Q: What is the target, and where is the site?

A: It is a virion-maturation protease from Adintoviridae, possibly a single domain of it. The site spans a helical face, including F116, L145 and F149, and a strand running from K90 to N94.

Q: The target sequence is: MNTLQIEQILFNNPNTKKIFKGVFAADKLPVKINTHPSIVIANTDSSDKPGTHWVAFYFKNAETAEFFDSYGQYPSNNYFINILKRNSKKFTFNRQQVQGYFSNTCGHYCILFSLFKSKNKTTKYFLNTFKKNDYMYNDKIILRLFNKFKKCKK

The starting minibinder is: QKLTRLERMLLRLQSPDYAAFYGGLTPAEAIDILLDEEEEEEEEEEDDDDDQVEYIVFDENGQPVIADN

Predicted starting complex, target first:
Amino acid sequence: MNTLQIEQILFNNPNTKKIFKGVFAADKLPVKINTHPSIVIANTDSSDKPGTHWVAFYFKNAETAEFFDSYGQYPSNNYFINILKRNSKKFTFNRQQVQGYFSNTCGHYCILFSLFKSKNKTTKYFLNTFKKNDYMYNDKIILRLFNKFKKCKK
Amino acid sequence: QKLTRLERMLLRLQSPDYAAFYGGLTPAEAIDILLDEEEEEEEEEEDDDDDQVEYIVFDENGQPVIADN
Repeated sequence: MNTLQIEQILFNNPNTKKIFKGVFAADKLPVKINTHPSIVIANTDSSDKPGTHWVAFYFKNAETAEFFDSYGQYPSNNYFINILKRNSKKFTFNRQQVQGYFSNTCGHYCILFSLFKSKNKTTKYFLNTFKKNDYMYNDKIILRLFNKFKKCKK
Repeated sequence: QKLTRLERMLLRLQSPDYAAFYGGLTPAEAIDILLDEEEEEEEEEEDDDDDQVEYIVFDENGQPVIADN
């Protein structure tokens, strides 16, 4: 899944389009988030890498944000810390990994996260959607979930 | 064991009655409908695992520090 596919899905969906601001490279993240709630998806890789990893930010209000990474990693990139610091007073990040490292599914998890948040689901509710200790199984099922309808849409 | 929500979502989309009524939806549209169907159960499933997320506050110097919520 690539940047254009993510944007097409989230800008065309009636619920996520209300809150989705786009997909950004880490160094191109918006400075200020002026509407709430908002979702921003960011690429963690530098522009010189062909394989990209996406993460999601959910800015619930001017005080509280949430960082989601399908690998369960802290947002250590300074660009990520800076958008959180500039636009919130506190944030959460998920410690629960949901994705295996050798699958191409991070975009699918970010889309699913965005859909859940647009329906006002908590991050714990979202994380409880997945098996805690079987990342490859999660990857297999999420791919089936998104691929099931491609044939029917043709 | 108990099916995950992800598995329940996939099985629901595979059911014949769902395909007949909601055929032609994109995955995102179908997921929206499924999330509406599960709204009533949300609060019962999220209570028990506090180590799923970490809470961070920015201190007076702008440094991120762990918080207790």

What is the evidence?

A: All structures and binding outcomes here are computed, not measured. Each variant is built on and compared with the reference, the best design so far.

Q: Take G to Q at position 24, L to K at position 35 and E to Y at position 46. Binder L35, in helix 3, rests on target F116, K119 and K121; the two loop residues hardly make contact. Which is predicted to bind more tightly, variant or reference?

A: The reference, by far. K35 keeps only target F116, and the loop residues find no steady partner. A positive charge beside target lysines may be unwelcome.

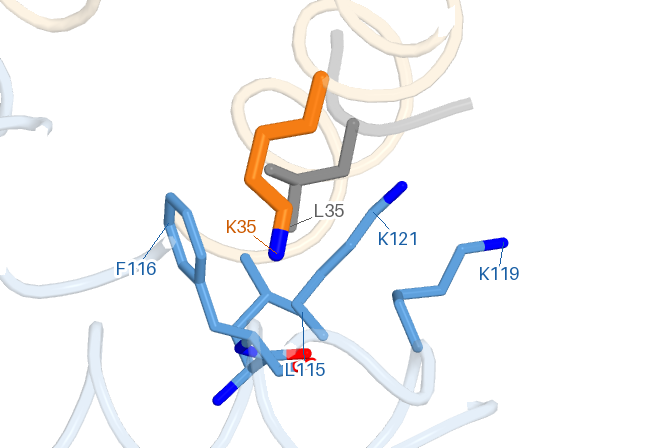
L to K at position 35 near target F116, K119 and K121, with the old side chain gray, the new orange and target residues blue. Throughout, dashed lines are the polar contacts of just the one model drawn; the text goes by what most predictions agree on, which may be fewer bonds.

Q: Next come M to I at position 9, A to L at position 28 and G to Q at position 62. Binder M9 touches target F116 and L145, A28 touches L115, and G62 grazes K85. Is predicted binding weaker?

A: Yes, weaker. Binder L28 and Q62 gain contact, but I9 loses target F116, which may outweigh those additions.

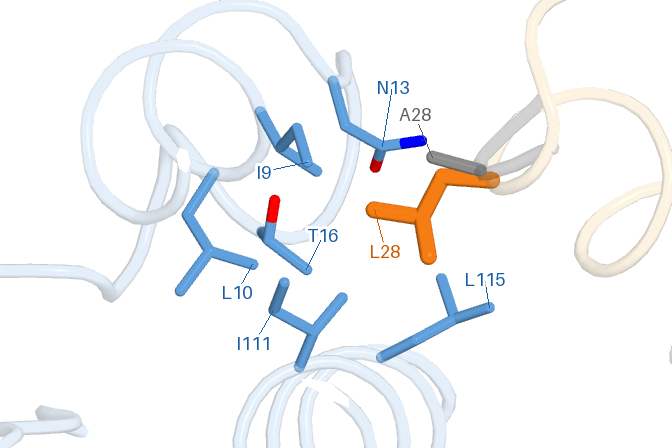
A to L at position 28, near target I9, N13, I111 and L115.

Q: Would L to Q at position 25, T to I at position 26 and L to N at position 35 be a step backward? The binder's loop pair skims target F149, while L35 lies against F116 and K119.

A: Yes, predicted binding worsens. Binder I26 reaches target I9, F146 and F149, but Q25 loses touch and N35 only brushes K119. Short, polar asparagine probably covers this patch poorly.

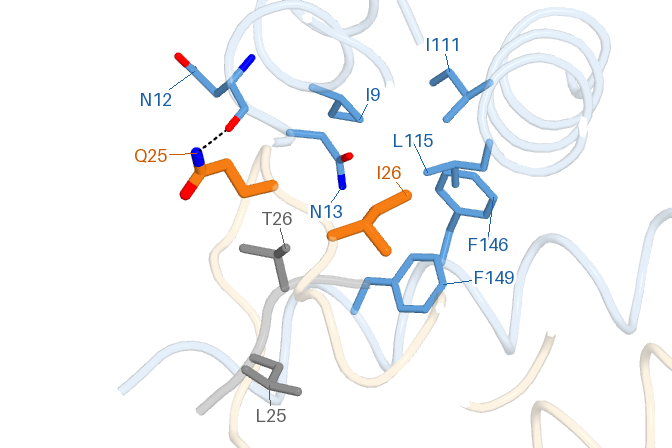
T to I at position 26 and L to Q at position 25, near target I9, F146 and F149.

Q: Consider R to S at position 5 and L to Y at position 25. Binder R5, in helix 1, lies against target F116 and hydrogen-bonds to Y125 and T129; L25 grazes F149. Is an improvement predicted?

A: No, a step backward. Binder Y25 adds little, and S5 merely touches target T129. Serine seems too short to replace arginine's packing and hydrogen bonds.

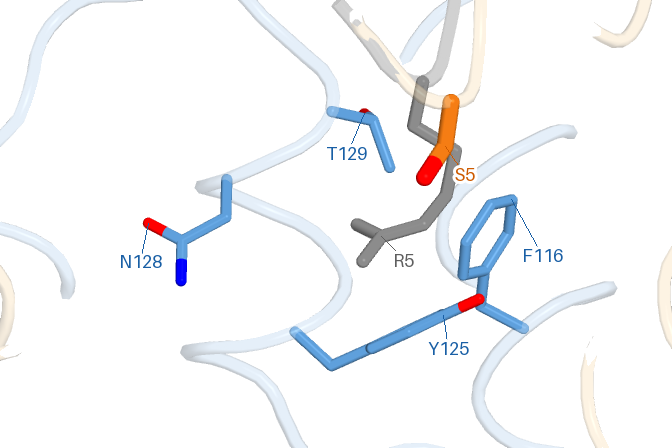
R to S at position 5, near target F116, Y125 and T129.

Q: Now L to A at positions 6 and 13, in helix 1. Binder L6 contacts target T129, F130, I141 and I142; L13 contacts L145 and F149. Is that a predicted gain, loss or neutral?

A: Gain, and this becomes the reference. Binder A6 keeps its backbone hydrogen bond to target T129, while A13, Y18 and L34 meet target F149. Smaller side chains may let the helices settle better, though neither change is tested alone.

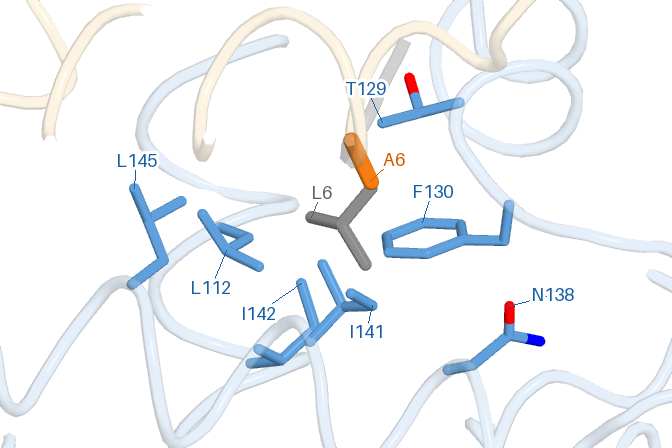
L to A at position 6, near target T129, F130, I141 and I142.

Q: Take E to M at position 7, L to M at position 25 and E to D at position 29. Binder E7 hydrogen-bonds to target Y137, L25's backbone bonds to K150, and E29 grazes N13. Would dropping this variant mean missing a better binder?

A: No, predicted binding declines. Binder D29 gains a hydrogen bond to target N13, but the bonds from positions 7 and 25 vanish. M7's nonpolar contact with target Y137 and I141 may not compensate.

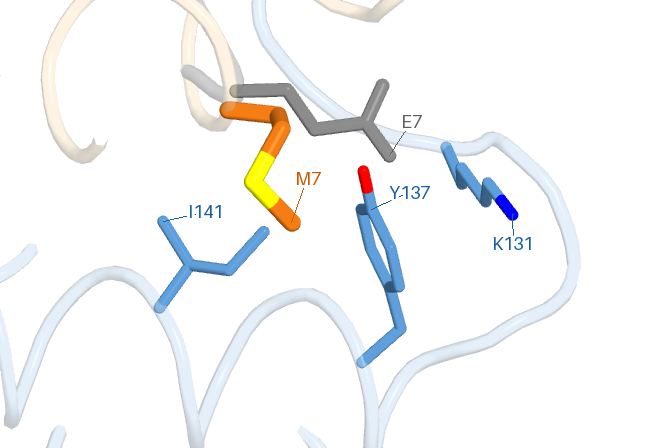
E to M at position 7, near target Y137 and I141.

Q: Compare R to Q at position 5, E to N at position 54 and I to E at position 56 with the reference. Binder R5 bonds to target Y125 and T129. In the binder's first strand, E54 forms a salt bridge with target R95, and I56 sits on Y74, F91 and F93. Which is predicted to bind better?

A: The reference, by a wide margin. The variant cannot be placed reliably, so its contacts are unknown. Shortening the arginine and putting charge against aromatic rings are both plausible causes.

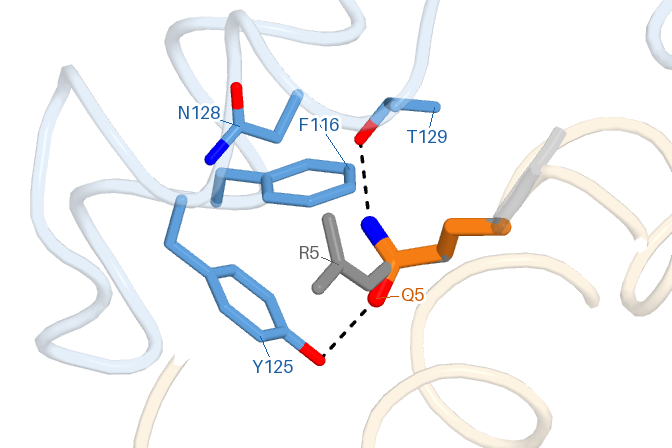
R to Q at position 5, near target F116, Y125 and T129.

Q: Do E to Q at position 7, L to I at position 10 and E to D at position 54 weaken predicted binding? Binder E7 meets target Y137, L10 meets I141, R144 and L145, and E54 meets F93 and R95.

A: Yes, they weaken it. All three keep their partners, so the contacts leave this unexplained.

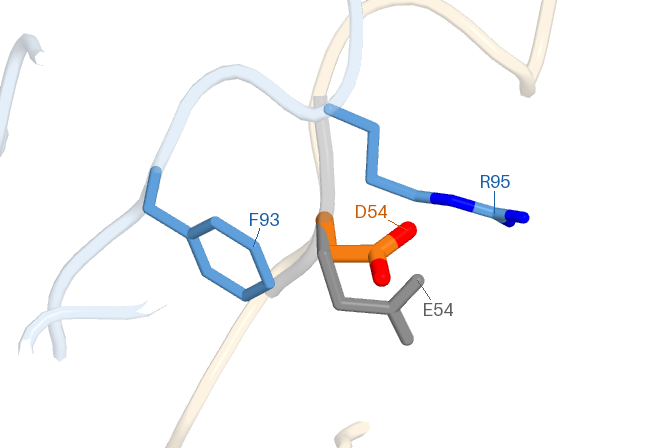
E to D at position 54, near target F93 and R95.

Q: Would A to F at position 6, E to D at position 46 and Y to H at position 55 be a setback? Binder A6 touches target T129, E46 grazes N128, and Y55 rests on T92.

A: Yes, a large predicted one. Binder H55 keeps its partner and D46 has none. F6 reaches target L112, F130, I141, I142 and L145, but binder R5 loses target F116. The bulky ring may displace helix 1.

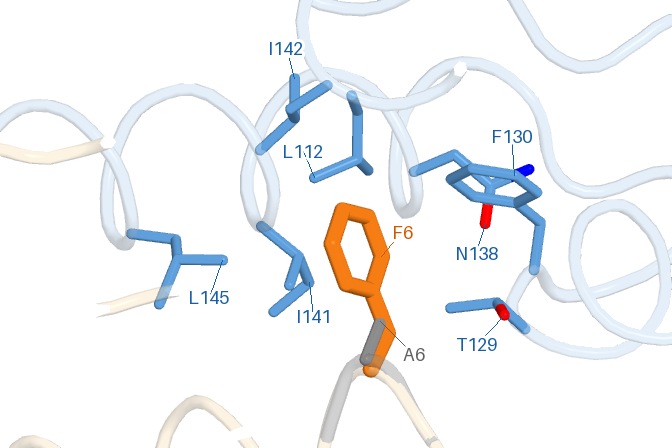
A to F at position 6, near target L112, T129, F130 and I142.

Q: Try Q to A at position 52 and E to V at position 54. Binder Q52 hydrogen-bonds to target Q96 and N128, and E54 pairs with R95. Is an improvement expected?

A: No, roughly equal, so the reference stays. The side-chain bonds go, but backbone bonds to target F93, R95 and Q96 persist, suggesting that backbone pairing matters more here.

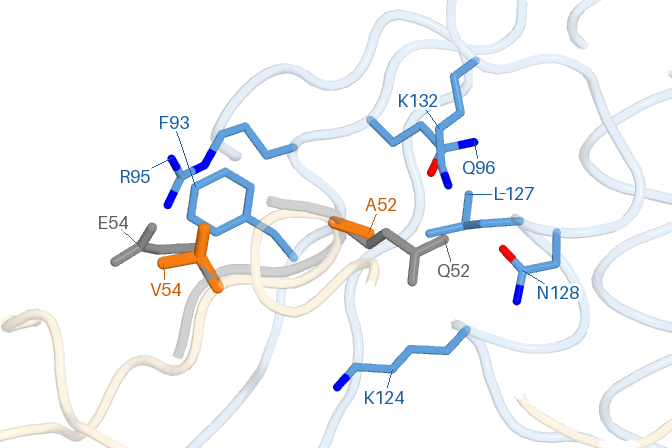
Q to A at position 52 and E to V at position 54, near target F93, R95, Q96 and N128.

Q: Label L to V at position 34, E to Y at position 54 and F to Y at position 58 as gain, loss or neutral. Binder L34 touches target F149, E54 pairs with F93 and R95, and F58 nestles among L84, K85, K89 and F91.

A: A large predicted loss. Binder V34 loses contact, Y58 loses target L84, and backbone bonds at positions 52, 54 and 58 are lost. The tyrosines may disturb strand pairing.

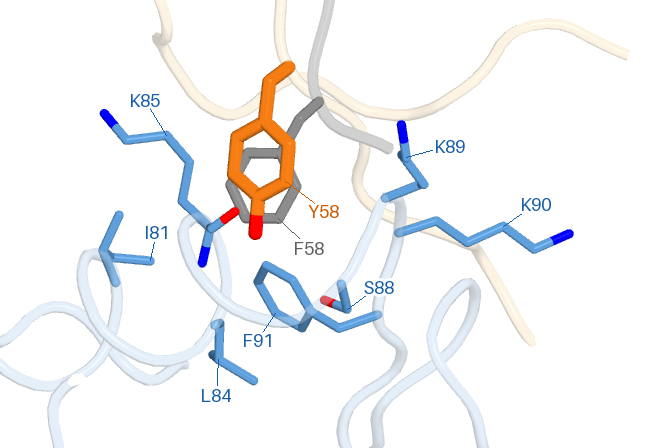
F to Y at position 58, near target L84, K85, K89 and F91.

Q: Would skipping D to K at position 51 with Q to A at position 52 mean missing a better binder? Binder D51 skims target R95 and Q96; Q52 bonds to both and to N128.

A: No, predicted binding is about the same. Binder K51 stays peripheral and A52 keeps its backbone bonds, so both original side chains look dispensable.

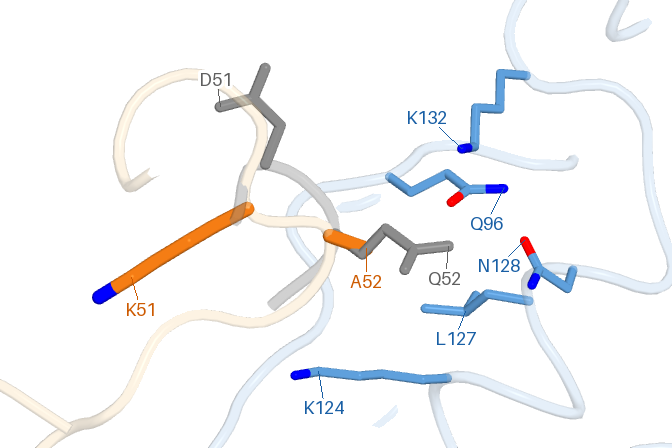
Q to A at position 52 and D to K at position 51, near target Q96 and N128.

Q: Next are M to L at position 9, P to M at position 27 and L to Y at position 35. Binder M9 grazes target L145, P27 touches F146 and F149, and L35 touches F116 and K119. Which is predicted to bind more tightly, variant or reference?

A: The reference. Binder L9 makes only light contact, M27 trades target F146 for L112, L115 and L145, and Y35 moves to K121 and Y125. Tyrosine may be too large for leucine's place.

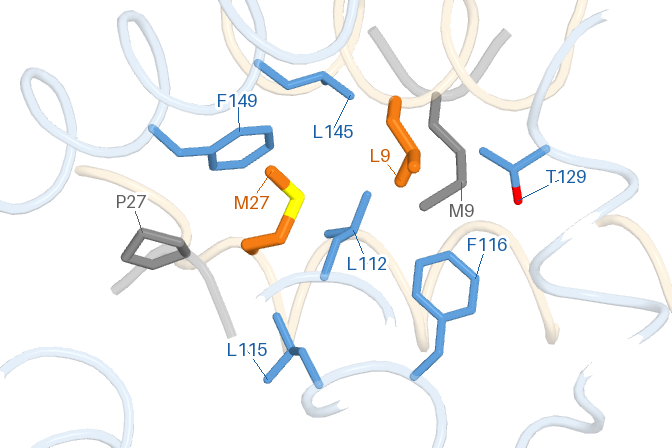
P to M at position 27 and M to L at position 9, near target L115, L145 and F149, with the old binder overlaid on the new pose.

Q: Is predicted binding weaker with E to Q at position 54, V to A at position 57 and F to H at position 58? Binder E54 pairs with target R95, V57 touches K90, and F58 touches L84 and its neighbours.

A: Yes, weaker. Binder Q54 loses the salt bridge, A57 scarcely reaches target K90, and H58 loses L84. Since that bridge looked dispensable earlier, reduced nonpolar packing is the likelier cause.

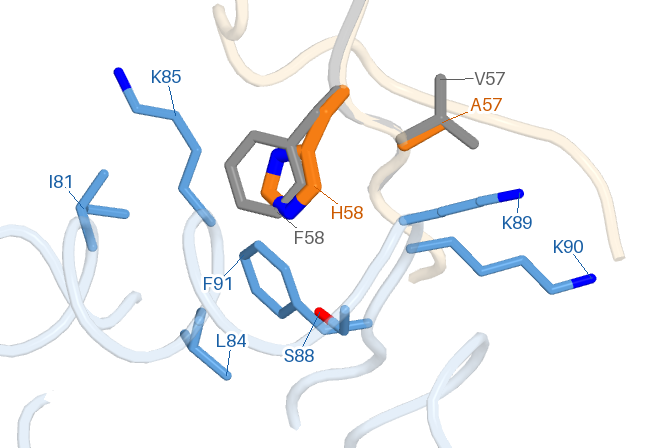
F to H at position 58 and V to A at position 57, near target L84, K90 and F91.

Q: Would A to H at position 30, D to L at position 49 and E to V at position 54 be a step backward? Binder A30 touches target F149, D49 grazes K124, and E54 meets F93 and R95.

A: No, a predicted step forward, and the new reference. Binder H30 lies against target F149, L49 has no steady partner, and V54 keeps the strand pairing. Ring contact and valine's preference for strands may both help.

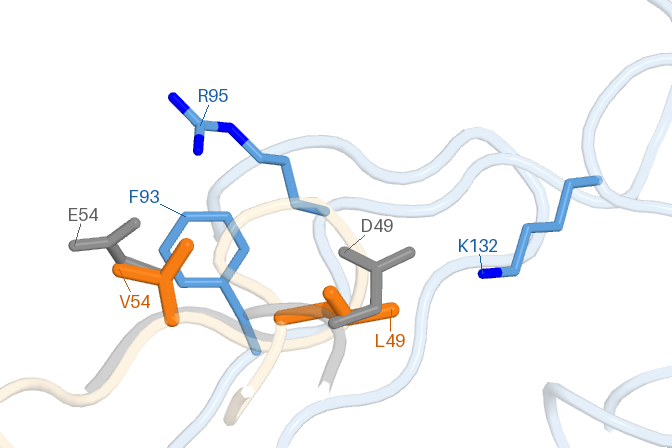
E to V at position 54 and D to L at position 49, near target F93, R95 and K132.

Q: Is an improvement predicted from A to V at position 6 and E to D at position 38? Binder A6 sits on target T129, and E38 brushes Y125.

A: No, a step backward. Binder V6 shifts its packing to target I141, and D38 bonds to Y125, but binder E40 loses its salt bridge with target K121. Position 6 again seems to favor smallness.

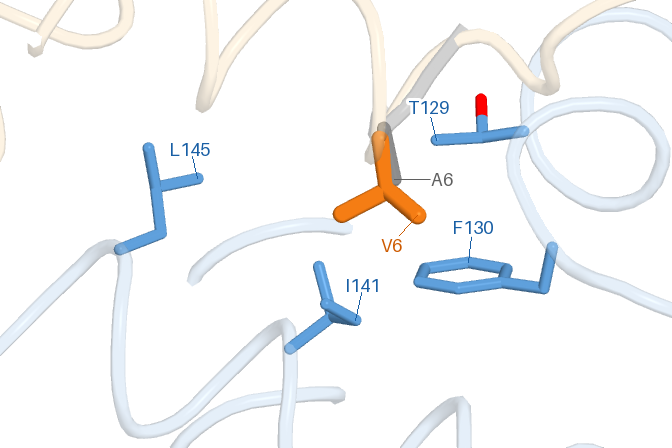
A to V at position 6, near target T129 and I141.

Q: Take P to M at position 27, L to I at position 35 and L to D at position 49. Binder P27 touches target F146 and F149, L35 touches F116 and K119, and L49 is free. Gain, loss or neutral?

A: A predicted gain, carried forward as the reference. Binder M27 keeps both rings, I35 adds target L115, and the restored D49 stays free. Isoleucine may fit more snugly; M27 also appeared in a weaker variant, so credit is uncertain.

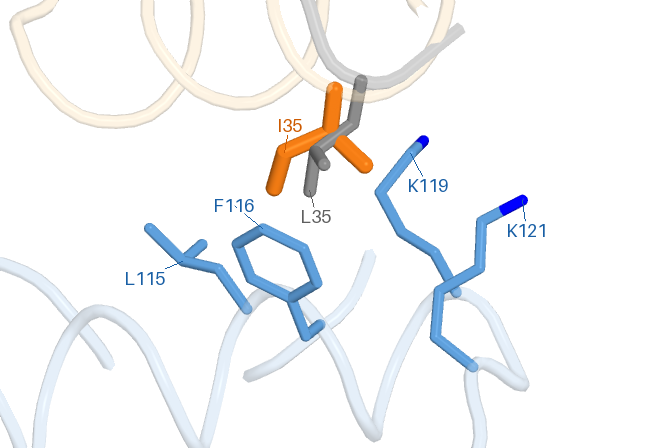
L to I at position 35, near target L115, F116 and K119.

Q: Consider D to E at position 48, Y to D at position 55 and I to M at position 56. Binder D48 is free, Y55 touches target T92, and I56 touches Y74, F91 and F93. Would dropping this variant mean missing a better binder?

A: No, predicted binding is about equal. Binder E48 gains a salt bridge with target K132, perhaps offsetting D55's lighter contact and M56's loss of target Y74.

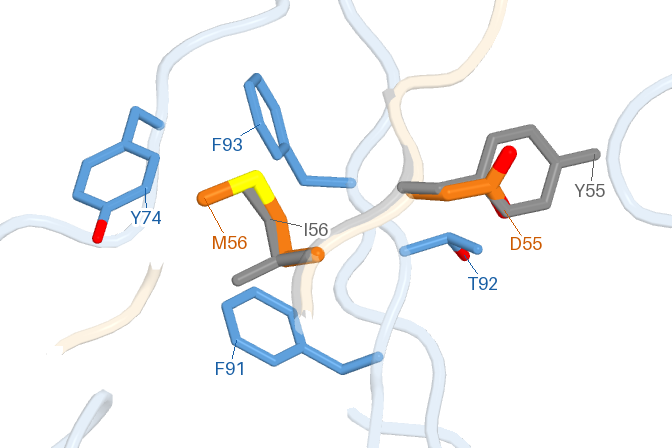
I to M at position 56 and Y to D at position 55, near target Y74, F91, T92 and F93.

Q: Which design is best overall?

A: The one carrying A6, A13, M27, H30, I35 and V54, predicted to bind far better than the start: QKLTRAERMLLRAQSPDYAAFYGGLTMAEHIDILIDEEEEEEEEEEDDDDDQVVYIVFDENGQPVIADN

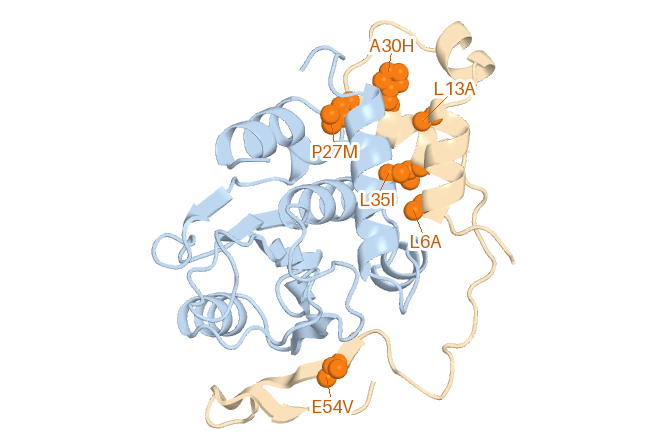
The final complex, with the target pale blue, the binder pale orange and side chains that differ from the start as orange spheres.

Q: What does this target want from a binder?

A: In helix 1, the predictions favor arginine at position 5 for target Y125 and T129, small residues at 6 and 13, glutamate at 7 for target Y137, and leucine at 10 for target I141 and L145. In helix 3, they favor binder M27, H30 and L34 around target F149, with nonpolar I31 and I35 by target L115. The strand needs its backbone pairing, with valine suiting position 54 and nonpolar residues at 56 to 58, especially phenylalanine at 58.

Since changes came in groups, these preferences are inferences. The predictions argue against shortening binder R5, enlarging position 6, putting polar or aromatic residues at 35, and making position 58 more polar.